The target was a bacterial DUF2283 domain-containing protein: MGVLNFYYDREADILYFSKGNPYAEQESQEIGNDLVVRLNPKTHEVEGLTILNFSGRFTDINAQPIPITAQMQLAST

The starting binder was a nanobody (VHH): QVQLVESGGGLVQAEGSLRLSCLVSGDFLSPLNIGWYRQAPGKQREFVARITIGIIIQYADSVRGRFTISKDNSKKTLYLQMGSLQPEDTAVYYCRLRSLGVYWGQGTQVTVSS

The two are predicted to dock like this:
């Protein structure tokens, strides 16, 4: 079970939020508002979120919902 | 380690076409994003085209409608089809791959004469 990571590509202005490392068989699905999810190809569980045009979002202080439900626990070690 | 090797550059007349290739070798075959950048003499490197997570394609405004980015996963190759070339497209064209790290190719020279 992997922890959540994020990667910011400043040059492309894209934030990647992921569980585990990206791999070729993942499926990508656009969900609107320049958001793309990556899905496990067998289970269809969400394994990542890609946020395009990331820095431009800071001019709006209102929350924007992401249509993903999640269970969250602190990683044990 | 990921290595990027560009090819397909050369001298072409204005209004001509070229197809650039970027061969990707190493451990990462499915990058977070991969694309093309260019640098003309005396200018800063600028974005040309990018594919993000295999499905989102973006172009710089200066090339939209004239250039097409594509890839062939079986050949591990990124392409840039350049059409309607103009002298201002003259530059060294670089392939850039973003995975867990950032990788650049050595570049290929494109020269467009009038």
């Amino acid at each position: 079970m992997g922890v959540l990571n994020f990667y910011y590509d400043r040059e492309a202005d894209i934030l990647y939020f992921s569980k585990g490392n990206p791999y070729a068989e993942q499926e990508s699905q656009e969900i609107g508002n320049d958001l793309v999810v990556r899905l496990n190809p067998k289970t269809h569980e969400v394994e990542g979120l890609t946020i395009l045009n990331f820095s431009g979002r800071f001019t709006d202080i209102n929350a924007q919902p992401i249509p993903i439900t999640a269970q969250m626990q602190l990683a044990s070690t | 380690q990921v290595q990027l090797v560009e090819s397909g550059g050369g001298l072409v007349q204005a209004e001509g076409s070229l197809r650039l290739s970027c061969l990707v070798s190493g451990d990462f075959l499915s990058p977070l994003n991969i694309g093309w950048y260019r640098q003309a003499p005396g200018k800063q490197r600028e974005f040309v085209a990018r594919i993000t997570i295999g499905i989102i394609i973006q172009y710089a405004d200066s090339v939209r409608g004239r250039f097409t980015i594509s890839k062939d996963n079986s050949k591990k190759t990124l392409y840039l089809q350049m059409g309607s070339l103009q002298p201002e497209d003259t530059a060294v064209y670089y392939c850039r791959l973003r995975s867990l790290g950032v990788y650049w190719g050595q570049g290929t020279q494109v020269t467009v004469s009038s």

The site lay mostly on the target's strands. Tyr7, Ile14, Tyr16, Val36 and Leu52 offered aromatic and aliphatic surface, Asp9 and the helical Glu11 formed an acidic patch, and Ser28, Arg38 and Thr50 supplied polar partners. A loop from Asn21 to Ala24 lay beside the binder's CDR1.

All structures were predicted, and the outcomes computed from their interfaces rather than measured. Numbering is sequential along each chain and follows no antibody scheme. Each mutant was made from, and compared with, the best binder so far, called the incumbent.

## Mutant 1: Ile55Val

In the binder's CDR2, Ile55 rested against the target's Ser28. Shortening it to valine left the ranking about level, and the starting design remained the incumbent. Val55 only grazed Ser28. Elsewhere, binder Ile53 lost its backbone hydrogen bond to that serine, while binder Arg96 gained a salt bridge with target Glu11, changes that may have offset each other.

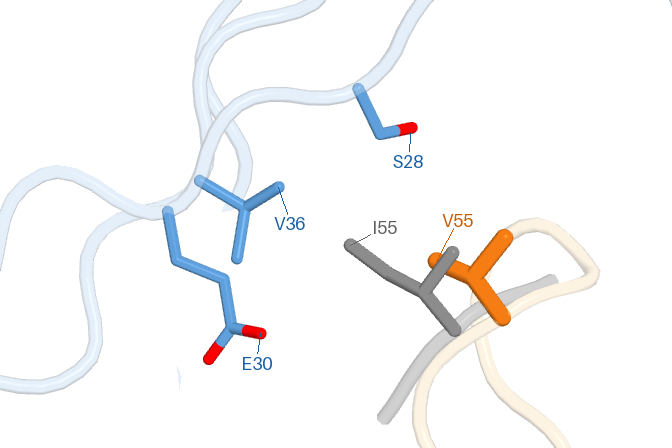
Ile55Val beside target Ser28, Glu30 and Val36, with the old side chain gray, the new one orange and the target's residues blue. Only one of the repeated predictions is pictured each time, with dashes for its possible hydrogen bonds; only those that persist from model to model count as bonds in the text.

## Mutant 2: Leu32Met

Methionine replaced CDR1's Leu32, which lay against target Tyr16 and Pro22 and hydrogen-bonded to Tyr16 through its backbone. The mutant scored on a par with the incumbent and was not kept. Met32 preserved both Tyr16 interactions and exchanged Pro22 for target Tyr7, suggesting that a flexible hydrophobic chain of similar size could serve equally well.

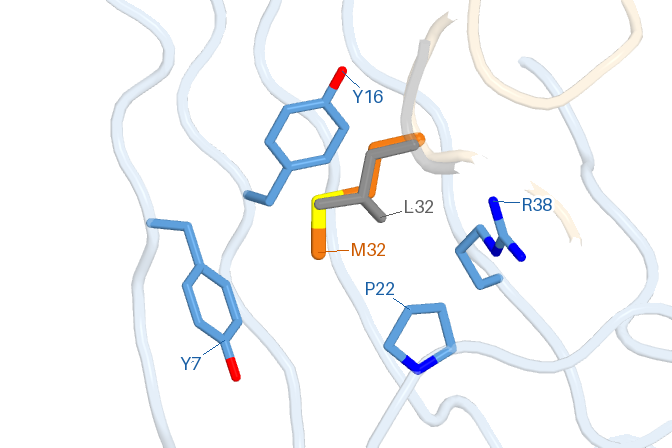
Leu32Met with target Tyr7, Tyr16, Pro22 and Arg38.

## Mutant 3: Leu32Val

The same leucine, with its contacts to target Tyr16 and Pro22, was changed to valine. This mutant ranked lower and was dropped. It could not be placed reliably on the target, so its contacts were unknown. Valine is shorter and branches next to the backbone, and it may have lacked the reach of leucine and methionine.

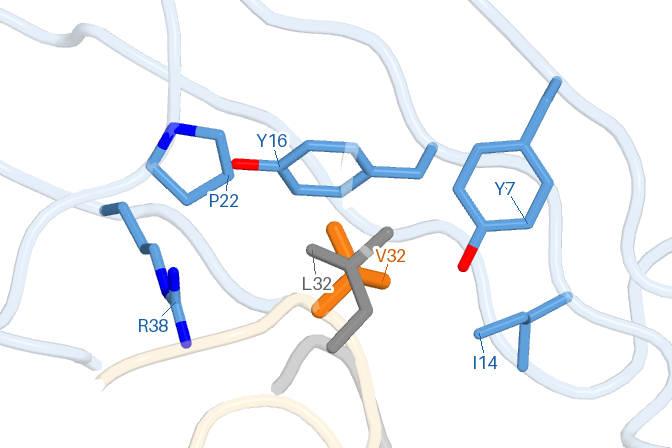
Leu32Val with target Tyr7, Ile14, Tyr16, Pro22 and Arg38.

## Mutant 4: Thr52Val and Ile56Val

Two CDR2 residues became valine: Thr52, which touched target Ile14 and Tyr16, and Ile56, which touched target Glu30, Val36 and Leu52. The modelled interaction got stronger, and this mutant became the incumbent.

Val52 sat against the target's Ile14 and Leu52, Val56 retained Glu30 and Leu52, and binder Ile55 also reached Glu30. Replacing threonine's hydroxyl with a methyl plausibly suited these hydrophobic neighbours, although neither mutation was tested alone and the credit belonged to the pair.

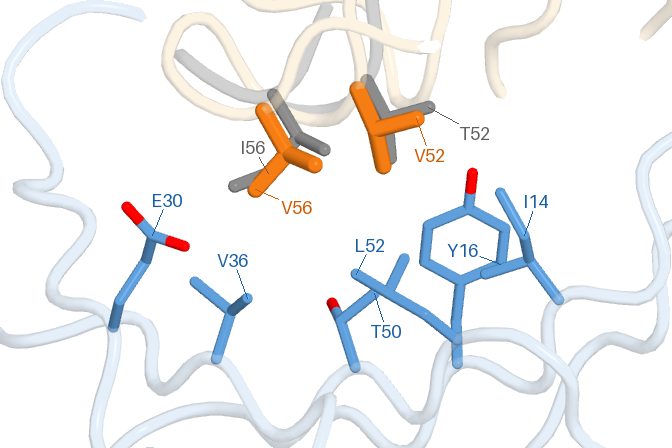
Thr52Val and Ile56Val among target Ile14, Tyr16, Glu30, Val36, Thr50 and Leu52.

## Mutant 5: Ile53Asn and Ile55Gln

Amides replaced two binder isoleucines. Ile53 had contacted target Ser28, Val36, Arg38 and Thr50, and Ile55 had covered Ser28, Gln29, Glu30 and Val36. No clear predicted gain or loss followed, so the incumbent stayed.

Asn53 kept the backbone bond to Ser28 and added hydrogen bonds to Arg38 and Thr50, while Gln55 bonded to the Ser28 backbone. The new polar interactions may have just repaid the lost hydrophobic contact.

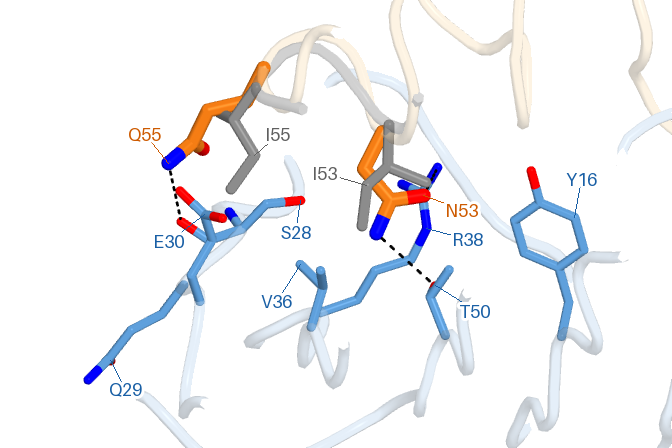
Ile53Asn and Ile55Gln among target Tyr16, Ser28, Gln29, Glu30, Val36, Arg38 and Thr50.

## Mutant 6: Arg50Trp and Ile55Tyr

Aromatic rings were introduced at binder Arg50, which leaned on target Ala12, and at Ile55, which spanned target Ser28 to Glu30 and Val36. The pair scored below the incumbent and was discarded.

Trp50 touched Ala12 and Ile14, and Tyr55 touched Ser28 and Glu30, but binder Asn33 lost its hydrogen bonds to target Asp9 and Tyr16. The added bulk may have shifted the binder, though neither ring could be blamed individually.

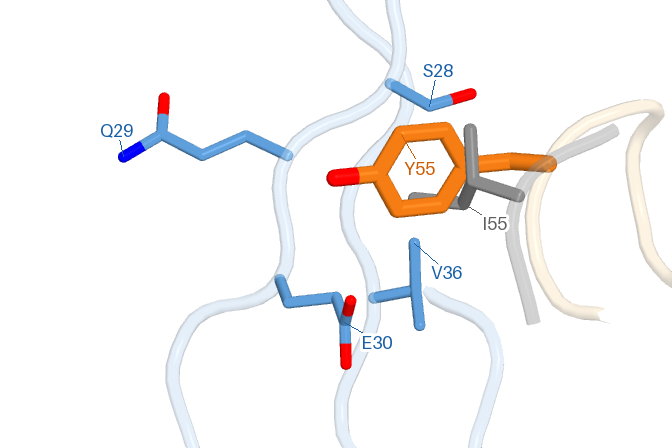
Ile55Tyr with target Ser28, Gln29, Glu30 and Val36.

## Mutant 7: Leu32Arg and Asn33Asp

In CDR1, arginine replaced Leu32, the partner of target Tyr16 and Pro22, and aspartate replaced Asn33, which hydrogen-bonded to target Asp9 and Tyr16. The result was a predicted loss, and neither mutation was retained.

Arg32 lay along target Tyr7 and Tyr16, but the hydrogen bonds from both positions disappeared, and Asp33 put a negative charge close to Asp9. Repulsion was a likely contributor, though it could not be separated from the arginine's effect.

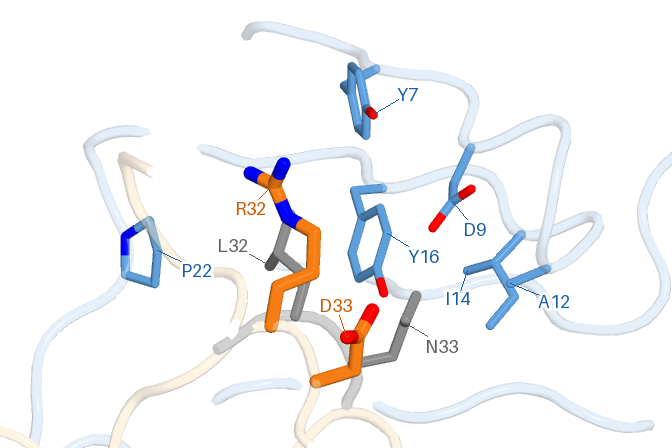
Leu32Arg and Asn33Asp among target Tyr7, Asp9, Ala12, Ile14, Tyr16 and Pro22.

## Mutant 8: Asn33Lys

Binder Asn33, which linked target Asp9 and Tyr16, was changed on its own to lysine. The mutant ranked far worse and was set aside. No trustworthy binding arrangement emerged to explain why. A positive charge might seem suited to Asp9, but lysine is longer than asparagine and cannot both donate and accept side-chain hydrogen bonds, so fit probably mattered more than charge.

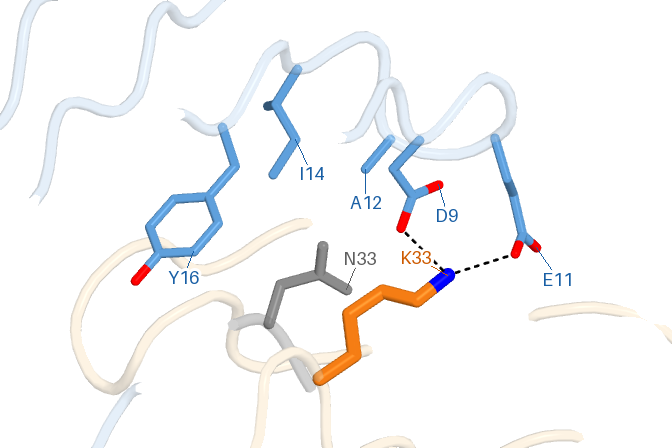
Asn33Lys with target Asp9, Glu11, Ala12, Ile14 and Tyr16.

## Mutant 9: Ile34Leu

Leucine replaced Ile34, a CDR1 residue with no lasting contact with the target. The ranking hardly moved, and the incumbent stood. Leu34 also stayed out of the interface, which probably explained the indifference. A new contact between binder Leu29 and target Ala24 brought no evident benefit.

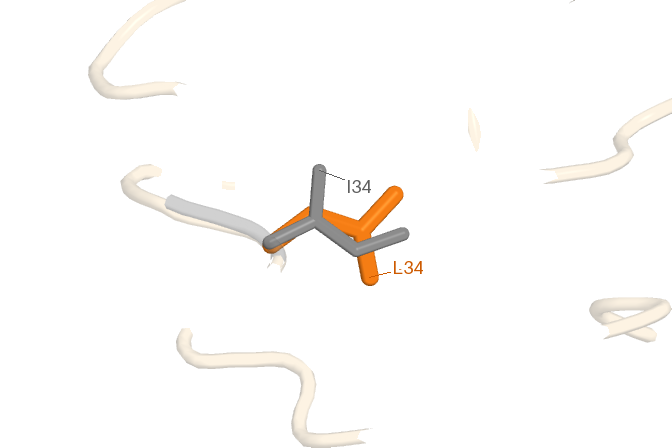
Ile34Leu, with no target residue near enough to be drawn.

## Mutant 10: Leu100Pro

In CDR3, Leu100 rested on target Tyr7 and was mutated to proline. The modelled interaction was essentially unchanged, so leucine stayed. Pro100 still met Tyr7, and the binder's framework Tyr37 gained a hydrogen bond to target Glu11. Proline's ring apparently supplied enough nonpolar surface for the tyrosine.

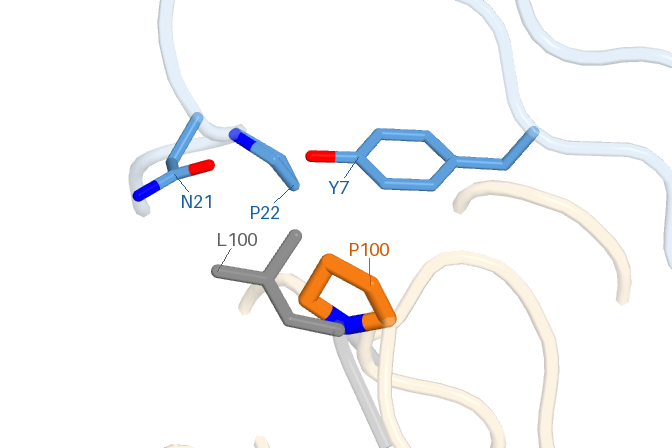
Leu100Pro with target Tyr7, Asn21 and Pro22.

## Mutant 11: Val52Ser and Ile55Gln

Serine replaced binder Val52, which sat against target Ile14 and Leu52, and glutamine replaced Ile55, which lay over target Ser28 to Glu30 and Val36. A large predicted loss ruled the pair out.

The complex was too uncertain for contacts to be read. Because Gln55 had been tolerated alongside Asn53, suspicion fell on the small, polar serine leaving hydrophobic surface uncovered, but that mutation was never isolated.

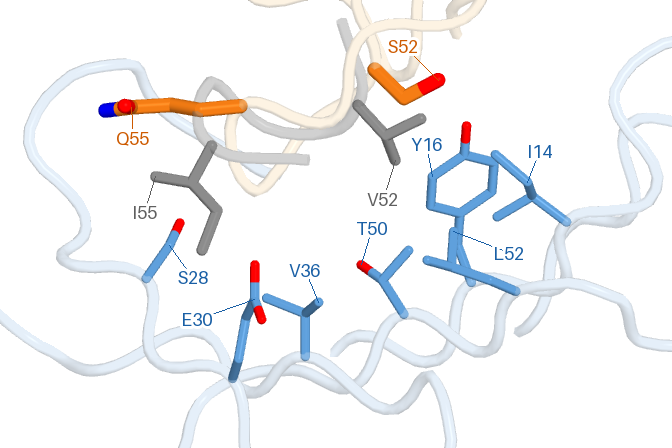
Val52Ser and Ile55Gln among target Ile14, Tyr16, Ser28, Glu30, Val36, Thr50 and Leu52.

## Mutant 12: Ile55Val

Valine was tried at position 55 in the binder carrying Val52 and Val56, where Ile55 touched target Ser28, Gln29, Glu30 and Val36. It ranked alongside the incumbent and was not adopted. Only the Ser28 contact survived, which suggested that the isoleucine's wider reach contributed little.

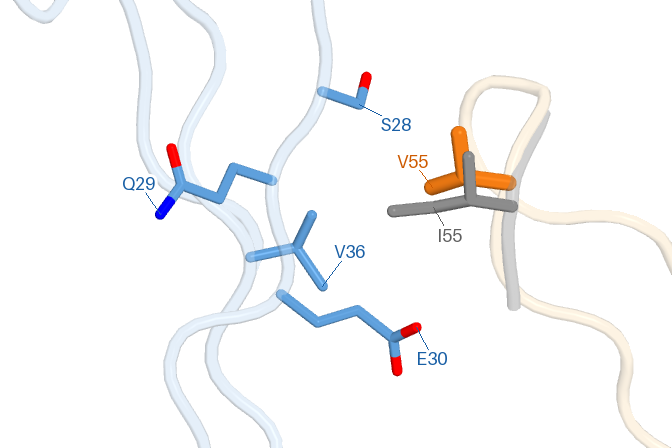
Ile55Val with target Ser28, Gln29, Glu30 and Val36.

## Mutant 13: Arg98Asn

Asparagine replaced CDR3's Arg98, which lay against target Asp9 without forming a salt bridge. This mutant scored above the incumbent and took its place.

Asn98 hydrogen-bonded to target Tyr7 and Asp9 and also rested against Tyr7. In CDR1, Leu32 gained contact with the same tyrosine and Leu29 with target Ala24. A short amide with well-placed bonding partners seemed to serve better than a long cation that was merely near an acid.

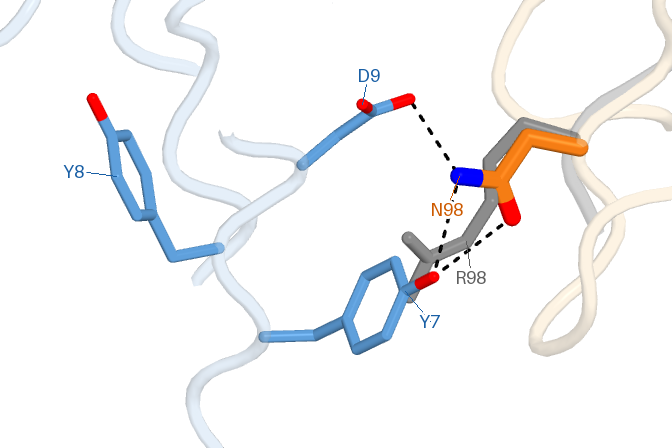
Arg98Asn with target Tyr7, Tyr8 and Asp9.

## Mutant 14: Ile55Val

With Asn98 in place, binder Ile55 touched target Ser28, Gln29 and Val36, and it was again shortened to valine. The two designs ranked about equally, and isoleucine was retained. Val55 touched only Ser28, further evidence that the extra carbon mattered little.

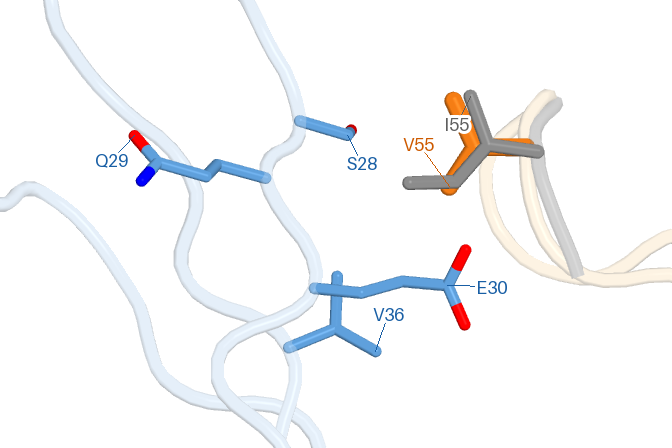
Ile55Val beside target Ser28, Gln29, Glu30 and Val36.

## Mutant 15: Asn33Glu

Glutamate took the place of binder Asn33, the hydrogen-bond partner of target Asp9 and Tyr16. The modelled interaction got weaker, and the mutation was dropped.

Glu33 made neither bond and brought its carboxylate near Asp9. New contacts from binder Leu100 to target Asn21 and Pro22 did not compensate. Since lysine had also fared poorly, the likeliest reading was a need for asparagine's size and bonding pattern, with repulsion an added cost for acids.

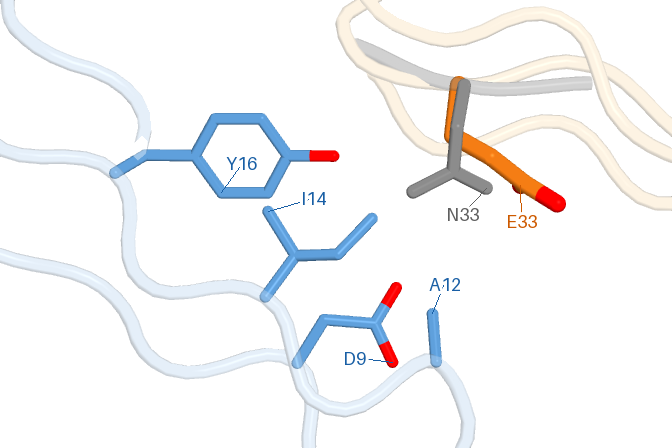
Asn33Glu with target Asp9, Ala12, Ile14 and Tyr16.

## Mutant 16: Arg96Tyr

CDR3's Arg96, which formed a salt bridge with target Asp9 and touched Glu11, became tyrosine. The mutant ranked lower, so arginine stayed. Tyr96 still touched Glu11 and hydrogen-bonded to Asp9, but a neutral hydroxyl was probably a poor substitute for a positive charge beside two acids.

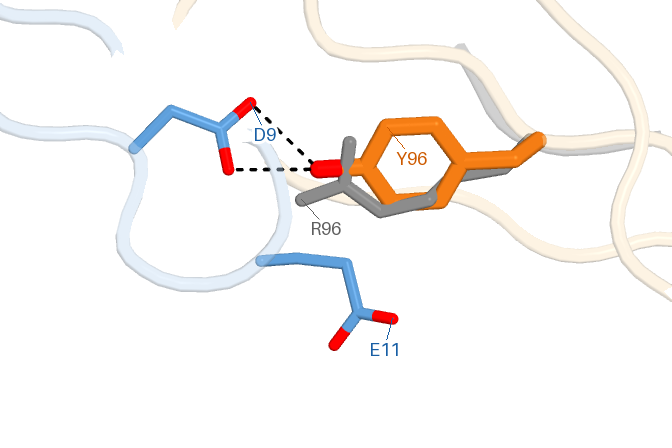
Arg96Tyr with target Asp9 and Glu11.

## Mutant 17: Ile53Asp

Aspartate replaced binder Ile53, which contacted target Tyr16, Ser28, Val36, Arg38 and Thr50 and made a backbone hydrogen bond to Ser28. A predicted gain made this the new incumbent.

Asp53 formed a salt bridge with Arg38 and a hydrogen bond to Thr50, while keeping the Ser28 bond and the Val36 contact. The backbone of binder Pro31 also bonded to Arg38. Asparagine had reached Arg38 and Thr50 without improving the ranking, which pointed to charge as the advantage, although that mutant also differed at positions 55 and 98.

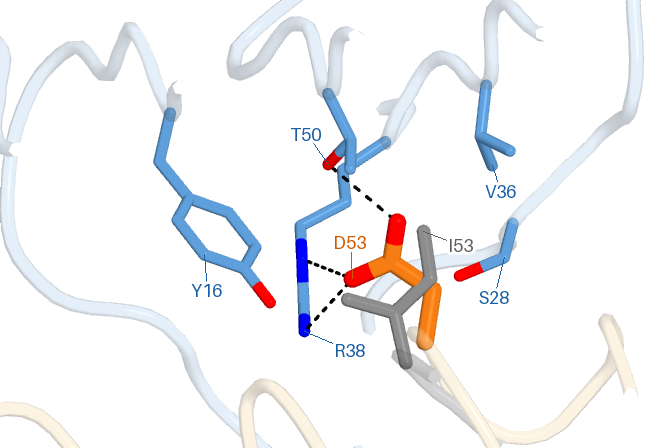
Ile53Asp with target Tyr16, Ser28, Val36, Arg38 and Thr50.

## Mutant 18: Leu29Ile

CDR1's Leu29, which touched Asn21 in the target's loop, was changed to isoleucine. The outcome was a near tie, and the incumbent was kept. Ile29 made no persistent contact, while binder Ser30 gained a hydrogen bond to the backbone of target Tyr23 and binder Leu32 left target Tyr7. These shifts may have balanced out.

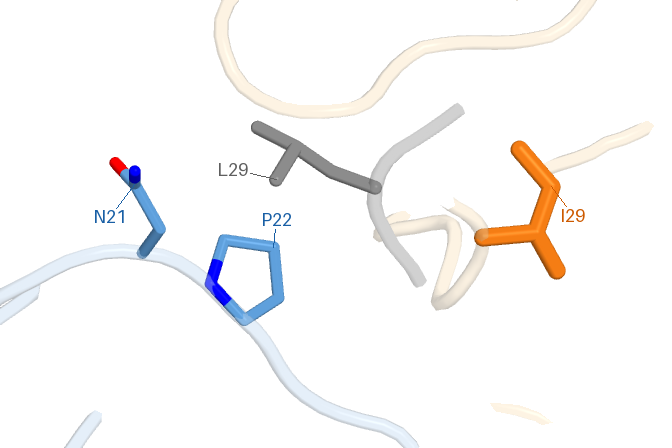
Leu29Ile with target Asn21 and Pro22.

## The final design and the target's preferences

The best design was mutant 17, which carried Thr52Val, Ile53Asp, Ile56Val and Arg98Asn: QVQLVESGGGLVQAEGSLRLSCLVSGDFLSPLNIGWYRQAPGKQREFVARIVDGIVIQYADSVRGRFTISKDNSKKTLYLQMGSLQPEDTAVYYCRLNSLGVYWGQGTQVTVSS

It ranked far higher than the starting nanobody, and its interface was predicted with confidence.

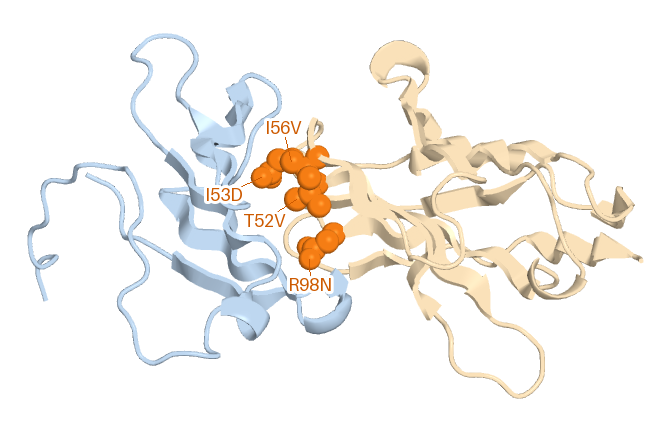
The final complex, with the target pale blue, the binder pale orange and the side chains that differ from the start as orange spheres.

Around the target's Asp9, the predictions favored three binder residues with distinct roles: Asn33 hydrogen-bonding to Asp9 and Tyr16, Arg96 supplying the salt bridge, and Asn98 adding a short, neutral hydrogen-bond partner. In CDR2, they favored an aspartate at 53 facing target Arg38 and Thr50, and valines at 52 and 56, tested as a pair, over target Ile14 and Leu52. Binder position 32 did best with leucine or methionine against target Tyr16. Positions 29, 34, 55 and 100 tolerated modest nonpolar substitutions without benefit.

The predictions argued against either charge at binder position 33, valine at 32, and giving up the arginine at 96. Paired mutations also cautioned, less specifically, against serine at 52 and bulky aromatics at 50 and 55. Overall, they favored compact side chains matched to their immediate neighbours, with charges placed where they could form a salt bridge.